# Nanobody mutations against a spermine/spermidine synthase

The nanobody covered a largely hydrophobic patch on spermine/spermidine synthase from Pelagirhabdus alkalitolerans, made up of a strand and neighbouring loops and helices, with charged residues at its margins. All structures and binding outcomes here came from computer modelling, and none was measured.

Target sequence, possibly a single domain: MFASILIMKLRLTLTSKLEKMAHRFACVRWLFIGYYRLLTHLELRRVYSNQTGRVLCIGGGALPETACSIHYWTNNPVDVVDIDPKAIEQMEQYFSRYDVGGIQSILAEGSLIDIRHYKIIHVAKQVIPKEQVVDHIESQLKSDQVLIVRRCLIEKIHLSMRRVLKPC

Starting nanobody: QVQLQESGGGLVQAGGSLRLSCAASGNISGIDFNGWYRQAPGKEREFVAGITDSGTAYADSVKGRFTISRDNAKNTVYLQMNSLKPEDTAVYYCAAYDVSTRKPYWGQGTQVTVSS

Backbone model:
């Protein structure tokens, strides 16, 4: 348990450092945006039937590129829910700095959000679907709603393997 | 503008109990989410418990030991802390989120110290 927690903290620290670099380097930011637009496109094309409706993103971190990408592809308003007040503050600074509209942040725990008013619900991998959040959403999900759960394992393994495989 | 005031912190032996209160005043009509957060020395503030009209949620480290509740008539949120451990030692902050202004509000914090 402690070794797994330490590894996770180290990975989160490295991710945060890359996010800070993206703020400083405009071309790195552009590549970062391109990556998330492609990733979100692939997620949406499998499940989305071009309908107007509000989007809920649960979790998002300091760089809300998933929420921005969903807004880009769907032109729907997006609410980003995060339990971490530091993430909320950094998100609002990002929105102000880059004049981002159509997206708003909410400080809350993801399993406590009323999902009835959302067409698309996206669960970020940093939330790491706590069974409570995903189970809560699935129990209330209607047939005209879309649930996307970004699997922490797939993306984290992919990112981790790039870092690890290089020395092998 | 919302003002939050915590009370009920203090020193307690391990295994003991404390009840924290958070009284809200001002324009509270837009408050939907209430939460308790804590910050131990040298650590970042972390989620402890949250409540809305839809239900409650707890951090794994406190589940089964802590209970959040609120009394909307008194505009007060409570955190009942049972079976306290030394690792629960922290400053506890109450939080409220106003959906109409899209602003979080914080109390000043109350110290909880659990001795072994």
């Amino acid at each position: 348990m402690f070794a797994s927690i330490l590894i996770m903290k180290l990975r989160l620290t490295l991710t945060s450092k890359l996010e800070k670099m993206a703020h400083r380097f405009a071309c790195v930011r552009w590549l970062f945006i391109g990556y998330y637009r492609l990733l979100t496109h692939l997620e949406l094309r499998r499940v989305y039937s071009n309908q107007t409706g509000r989007v809920l993103c649960i979790g998002g971190g300091a760089l809300p590129e998933t929420a921005c990408s969903i807004h880009y592809w769907t032109n729907n308003p997006v609410d980003v829910v995060d339990i971490d007040p530091k993430a909320i503050e950094q998100m609002e600074q990002y929105f102000s700095r880059y004049d981002v509209g159509g997206i708003q942040s909410i400080l809350a725990e993801g399993s406590l959000i009323d999902i009835r008013h959302y067409k698309i619900i996206h669960v970020a991998k940093q939330v790491i679907p706590k069974e409570q959040v995903v189970d809560h959403i699935e129990s209330q999900l209607k047939s005209d709603q879309v649930l996307i759960v970004r699997r922490c394992l797939i993306e984290k393994i992919h990112l981790s393997m790039r870092r690890v495989l290089k020395p092998c | 503008q919302v003002q939050l005031q915590e009370s009920g912190g203090g020193l307690v032996q391990a295994g003991g109990s404390l009840r924290l209160s958070c009284a809200a005043s001002g324009n509270i009509s837009g408050i939907d989410f209430n939460g308790w957060y804590r910050q131990a020395p040298g650590k970042e503030r972390e989620f402890v418990a949250g409540i809305t009209d839809s239900g409650t949620a707890y951090a794994d480290s406190v589940k089964g030991r802590f209970t959040i509740s609120r009394d909307n008539a008194k505009n007060t949120v409570y955190l009942q802390m049972n079976s306290l451990k030394p690792e629960d030692t922290a400053v506890y902050y109450c939080a409220a989120y106003d959906v109409s202004t899209r602003k979080p509000y914080w109390g000043q914090g109350t110290q909880v110290t659990v001795s072994s």

Residues are numbered sequentially along each chain, without an antibody numbering scheme. Initially, the binder's CDR3 residues Tyr97 and Arg102 lay along the target strand from Gln104 to Leu107. Phe33 in CDR1 and Thr52 and Ala57 in CDR2 gathered around target Leu112, while framework residues covered target Ile83, Pro85 and Lys86. Each mutant was compared with the parent sequence, meaning the best design up to that point.

## Val99 to Tyr

Changing Val99 to Tyr in CDR3 increased predicted affinity. Valine had made no lasting contact, whereas tyrosine rested against target Ile106, probably because its longer side chain could reach this hydrophobic residue. The mutant became the parent sequence.

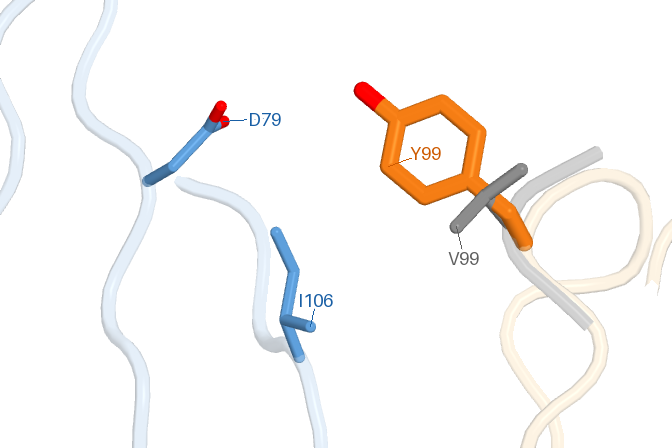
Val99 to Tyr near target Asp79 and Ile106, with the old side chain gray, the new one orange and target residues blue. These views use one predicted model apiece and draw its polar contacts as dashes; the text goes by what most predictions agree on, which may be fewer bonds.

## Pro104 to Tyr

With Pro104 to Tyr in CDR3, computed binding went down sharply. Proline had only grazed target Leu107, and the mutant could not be placed reliably. That small contact hardly explained the loss, and proline stayed.

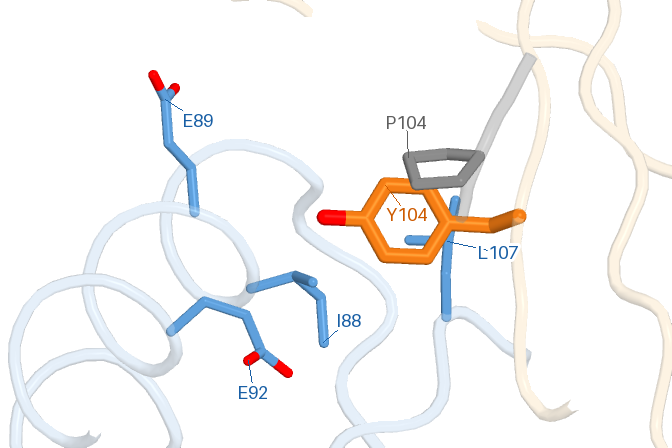
Pro104 to Tyr near target Ile88, Glu89, Glu92 and Leu107.

## Phe33 to Met

Phe33 to Met in CDR1 was expected to hurt badly. The ring had nestled against target Leu107, Ala108 and Leu112, and the model found no dependable arrangement without it. Flexible methionine may have filled that space poorly in this parent, so phenylalanine was retained.

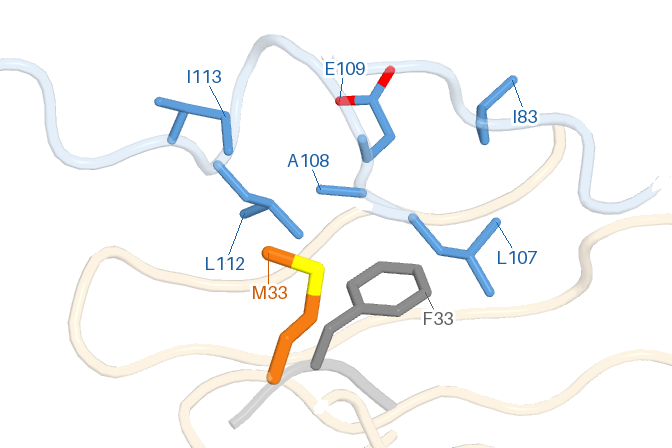
Phe33 to Met among target Ile83, Leu107, Ala108, Glu109, Leu112 and Ile113.

## Arg102 to Asn

Replacing CDR3 Arg102 with Asn greatly decreased predicted affinity. Arginine had lain against target Gln104, while the mutant's position on the target was uncertain. The lost length, charge or both may have mattered, and arginine was kept.

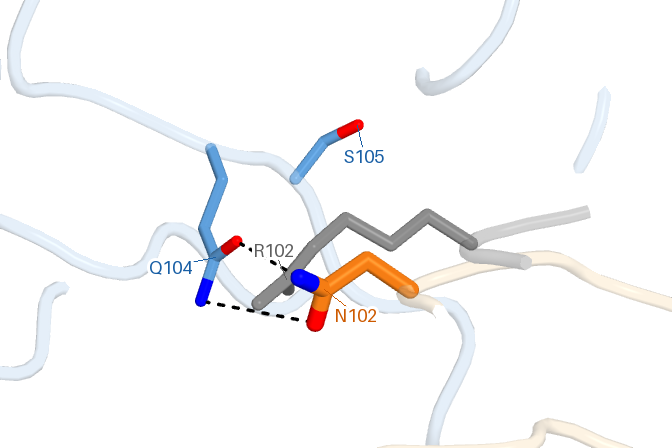
Arg102 to Asn beside target Gln104 and Ser105.

## Pro104 to Arg

Pro104 to Arg left computed binding about level, although the nanobody docked differently. In place of proline's faint touch on target Leu107, arginine hydrogen-bonded to the backbone of target Phe95 and Val100 and leaned on Asp99. These contacts belonged to another binding arrangement, and the mutation was not adopted.

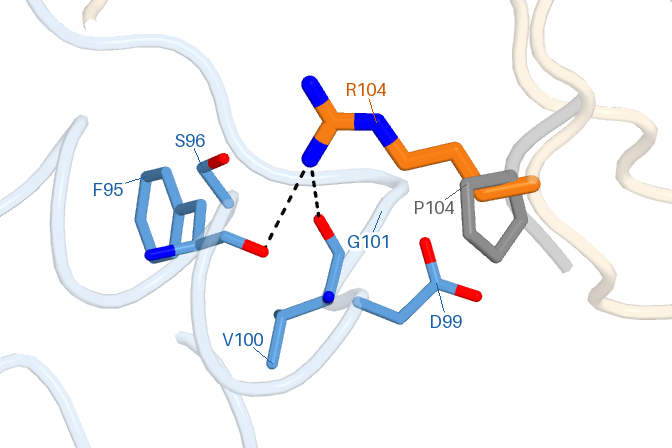
Pro104 to Arg near target Phe95, Asp99 and Val100, with the old binder superimposed on the new pose.

## Tyr97 to Asn

Predicted affinity increased when CDR3 Tyr97 became Asn. Tyrosine had hydrogen-bonded to the backbone of target Ser105 and covered Ile106 and Leu107, of which asparagine kept only Leu107. Binder Pro104 settled against Leu107 too, while Tyr99 left Ile106. The contacts did not readily explain the gain, but Asn97 was carried forward.

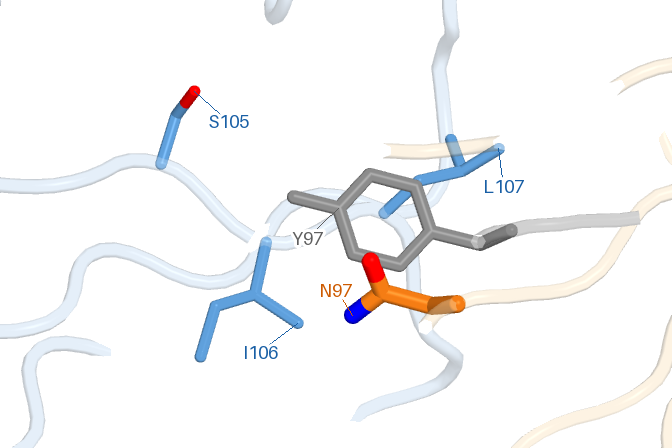
Tyr97 to Asn along target Ser105, Ile106 and Leu107.

## Thr52 to Ser

Thr52 to Ser in CDR2 was expected to help. Both residues touched target Leu112 and hydrogen-bonded to its backbone, and binder Ser54 now met Leu112 as well. Removing a methyl group may have let the loop sit closer while preserving the hydroxyl. Ser52 joined the parent sequence.

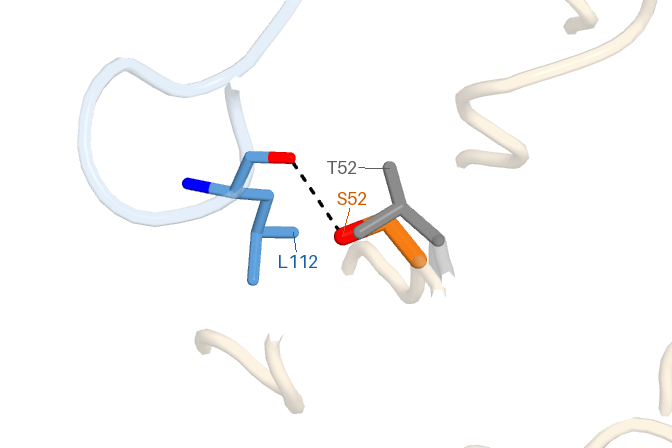
Thr52 to Ser beside target Leu112.

## Thr101 to Glu

Changing Thr101 to Glu in CDR3 made little difference to predicted affinity. Neither residue held a stable contact, so the added charge apparently had no partner. Binder Phe33 picked up target Leu107 without evident benefit, and threonine remained.

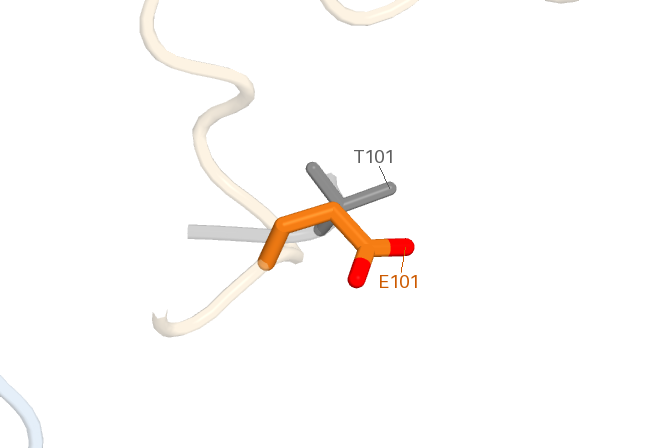
Thr101 to Glu, with no target residue near enough to draw.

## Gly55 to Asn

Computed binding held steady with Gly55 to Asn in CDR2. Glycine had just brushed target Leu112, whereas asparagine contacted Leu112 and His136 and hydrogen-bonded to the backbone of Ser111. However, binder Ser52 lost its hydrogen bond and Ser54 its contact with Leu112. Gains and losses seemed to cancel, and glycine stayed.

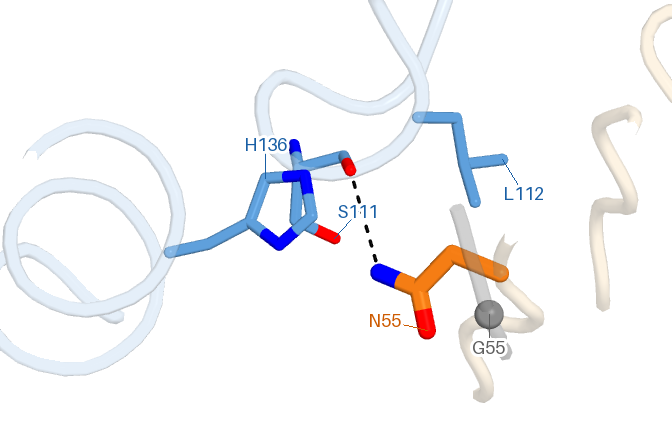
Gly55 to Asn near target Ser111, Leu112 and His136.

## Asn97 to Met

Asn97 to Met was expected neither to help nor to hurt. Methionine added target Ile106 to the existing Leu107 contact, while binder Phe33 reached target Leu107 and binder Tyr99 reached target Ile113. More hydrophobic contact was evidently not sufficient, and the parent was unchanged.

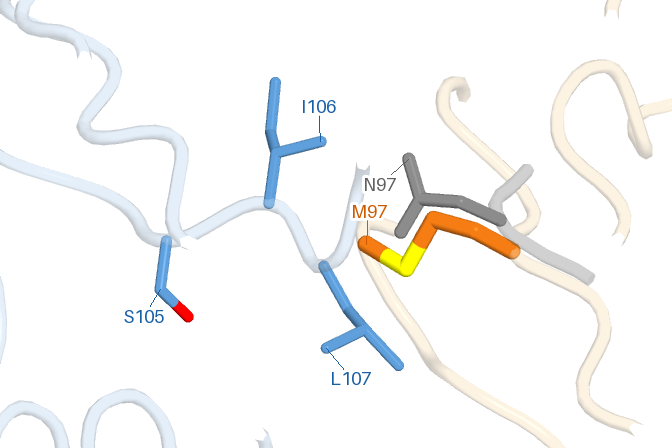
Asn97 to Met along target Ser105, Ile106 and Leu107.

## Ala57 to Ser and Pro104 to Tyr

Together, Ala57 to Ser in CDR2 and Pro104 to Tyr in CDR3 left predicted affinity much the same. Serine kept alanine's contacts with target Glu109 and Leu112. Tyrosine retained target Leu107, added Ile88 and Glu92, and hydrogen-bonded to Glu92, while binder Phe33 gained Leu107.

Tyr104 was therefore tolerated here despite its earlier result, perhaps owing to Ser57 or the intervening mutations at positions 52 and 97. Neither new mutation was kept.

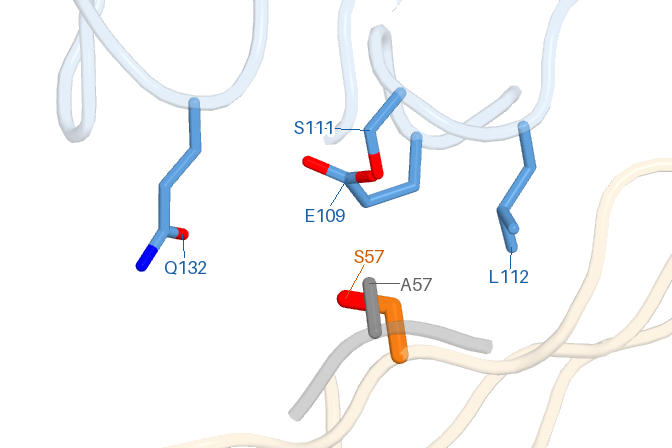
Ala57 to Ser near target Glu109, Ser111, Leu112 and Gln132.

## Phe33 to Val

With Phe33 to Val, computed binding scarcely moved. In this parent the ring had no persistent target contact, so there was probably little to lose. Valine touched target Ala108 and Leu112 without a clear advantage and was not adopted.

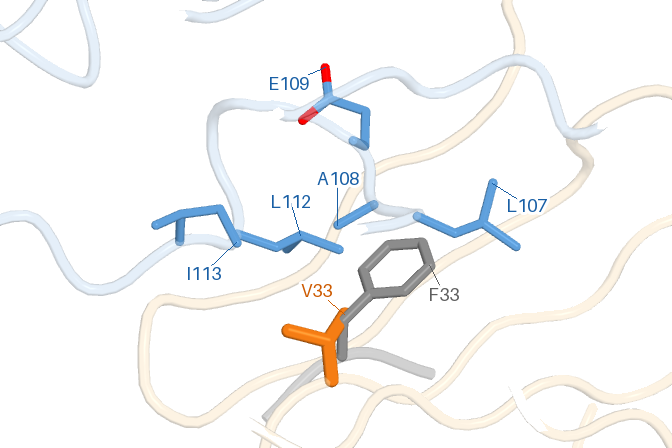
Phe33 to Val among target Leu107, Ala108, Glu109, Leu112 and Ile113.

## Phe33 to Met

Made in the current parent, Phe33 to Met left predicted affinity essentially unchanged. Neither side chain engaged the target consistently. The contrast with the earlier methionine mutant suggested that the ring mattered when it was seated on the target. Phenylalanine stayed.

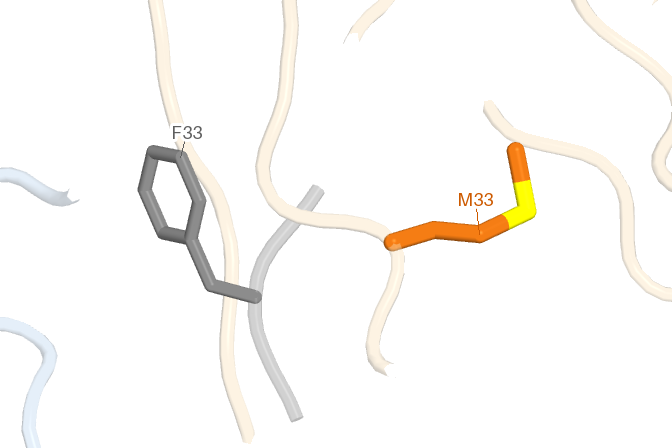
Phe33 to Met, with the old binder superimposed on the new pose and no target residue close enough to show.

## Phe33 to Pro and Gly55 to Ile

Combining Phe33 to Pro with Gly55 to Ile sent computed binding far down. The ring had lacked stable contacts and glycine had only skimmed target Leu112, yet the mutant gave no trustworthy complex. Proline restricts the backbone and isoleucine adds branched bulk, so either could have distorted its loop. Their effects could not be separated, and both were discarded.

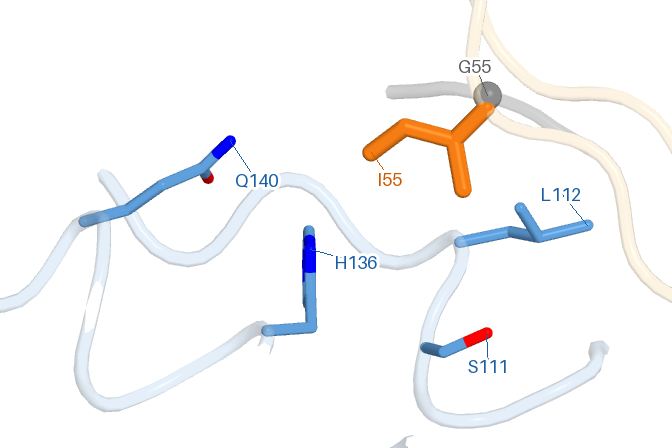
Gly55 to Ile near target Ser111, Leu112, His136 and Gln140, with the mutant superimposed on the earlier design's pose.

## Asn97 to Phe and Tyr99 to Leu

The CDR3 pair Asn97 to Phe and Tyr99 to Leu increased predicted affinity. Phenylalanine covered target Ile106 as well as Leu107, and leucine met Ile106 where tyrosine had been disengaged. Binder Phe33 gained target Leu107 as binder Tyr37 and Pro104 left it, and Ser52 no longer pressed against target Leu112.

The nonpolar pair plausibly fitted the strand better, though neither mutation could be credited alone. Both entered the parent sequence.

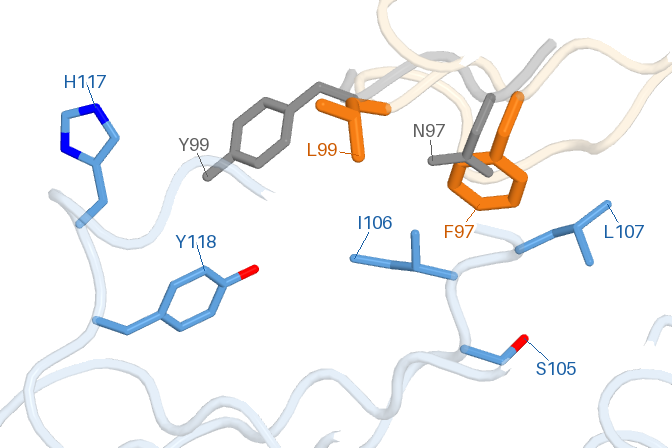
Asn97 to Phe and Tyr99 to Leu near target Ser105, Ile106, Leu107, His117 and Tyr118.

## Gly55 to Ser

Gly55 to Ser was expected to hurt. Glycine had grazed target Leu112, and serine made only glancing contact with Ser111, Leu112 and His136. As with asparagine, binder Ser54 lost Leu112, but this time there was no new hydrogen bond to compensate, which may explain the decrease. Glycine was retained.

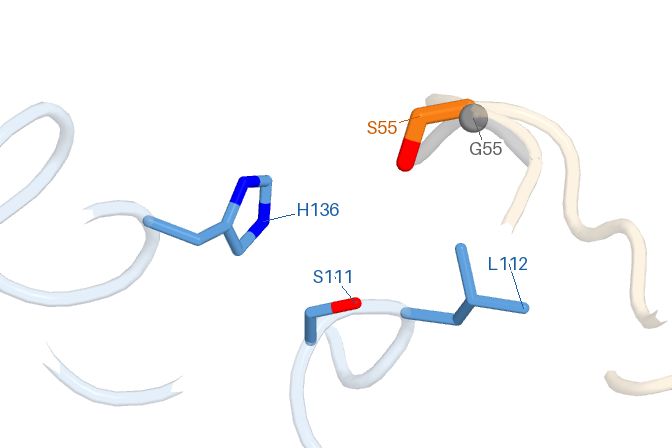
Gly55 to Ser near target Ser111, Leu112 and His136.

## Phe97 to Leu

Predicted affinity decreased steeply with Phe97 to Leu. Leucine kept target Ile106 but lost Leu107, as did binder Phe33. New contacts from binder Tyr37, Glu44 and Ser52 to target Leu107, Lys86 and Leu112, respectively, did not offset this. Every other residue tried at position 97 had reached Leu107, suggesting that this contact mattered. Phe97 stayed.

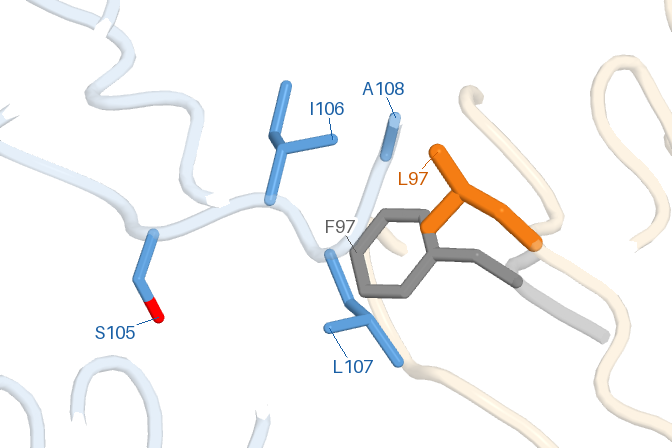
Phe97 to Leu along target Ser105, Ile106, Leu107 and Ala108.

## Phe33 to Met

In the parent containing Phe97 and Leu99, Phe33 to Met drove computed binding down substantially. Methionine kept target Ala108 and Leu112 and added Ile113, but lost Leu107. Binder Phe97 also left Leu107, although Tyr37 moved onto it. The two phenylalanines appeared to support each other there, and the parent was retained.

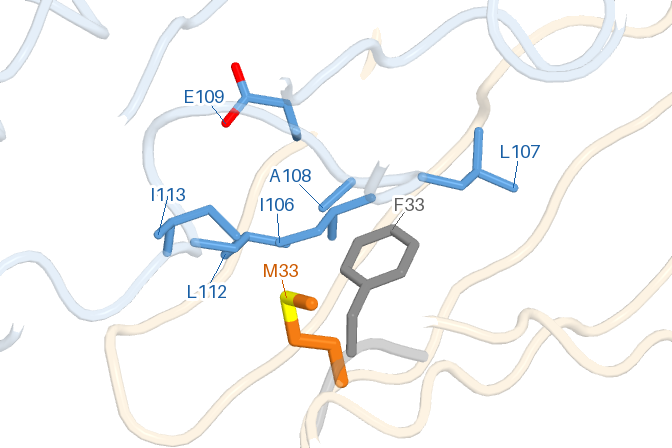
Phe33 to Met among target Ile106, Leu107, Ala108, Glu109, Leu112 and Ile113.

## The resulting design and the target's preferences

The best design carried Thr52 to Ser, Tyr97 to Phe and Val99 to Leu. Its predicted affinity was far above that of the starting nanobody, and its interface was modelled with confidence.

Final nanobody: QVQLQESGGGLVQAGGSLRLSCAASGNISGIDFNGWYRQAPGKEREFVAGISDSGTAYADSVKGRFTISRDNAKNTVYLQMNSLKPEDTAVYYCAAFDLSTRKPYWGQGTQVTVSS

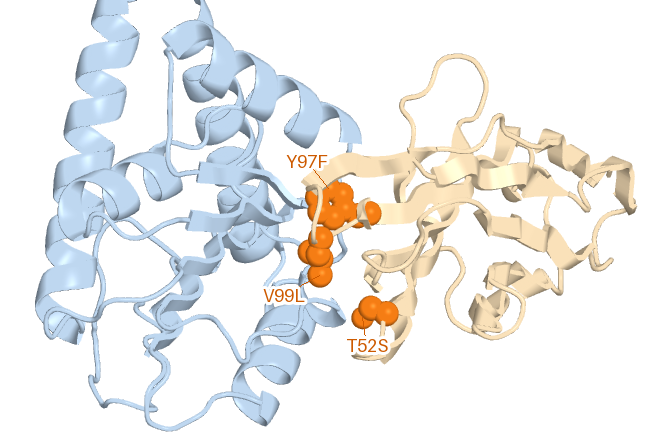
The final complex, with the target pale blue, the binder pale orange and side chains that differ from the start as orange spheres.

The predictions favored hydrophobic cover over target Ile106, Leu107, Ala108 and Leu112, supplied by phenylalanines at binder positions 33 and 97 and leucine at 99. Around target Leu112 they favored small CDR2 residues: Ser52 bonding to its backbone, Ser54 and Ala57 alongside, and glycine at 55.

At the margin they favored long, positively charged Arg102, which in the final model lay against target Gln104 and Ile106 and formed a salt bridge with Asp79, despite the nearby like charge of target Arg54. The framework contributed too, although it was never varied. Its aromatic Tyr37, Phe47 and Trp106 covered the area around target Ile83 and Pro85, Glu44 paired with target Lys86, and Lys63 hydrogen-bonded to target Gln132.

The predictions argued against shortening Arg102 to asparagine, giving up either ring once both sat on target Leu107, or adding a side chain at position 55. Replacing Pro104 never brought a gain. Extra contacts alone were a poor guide, and a mutation tolerated in one parent could be expected to hurt badly in another.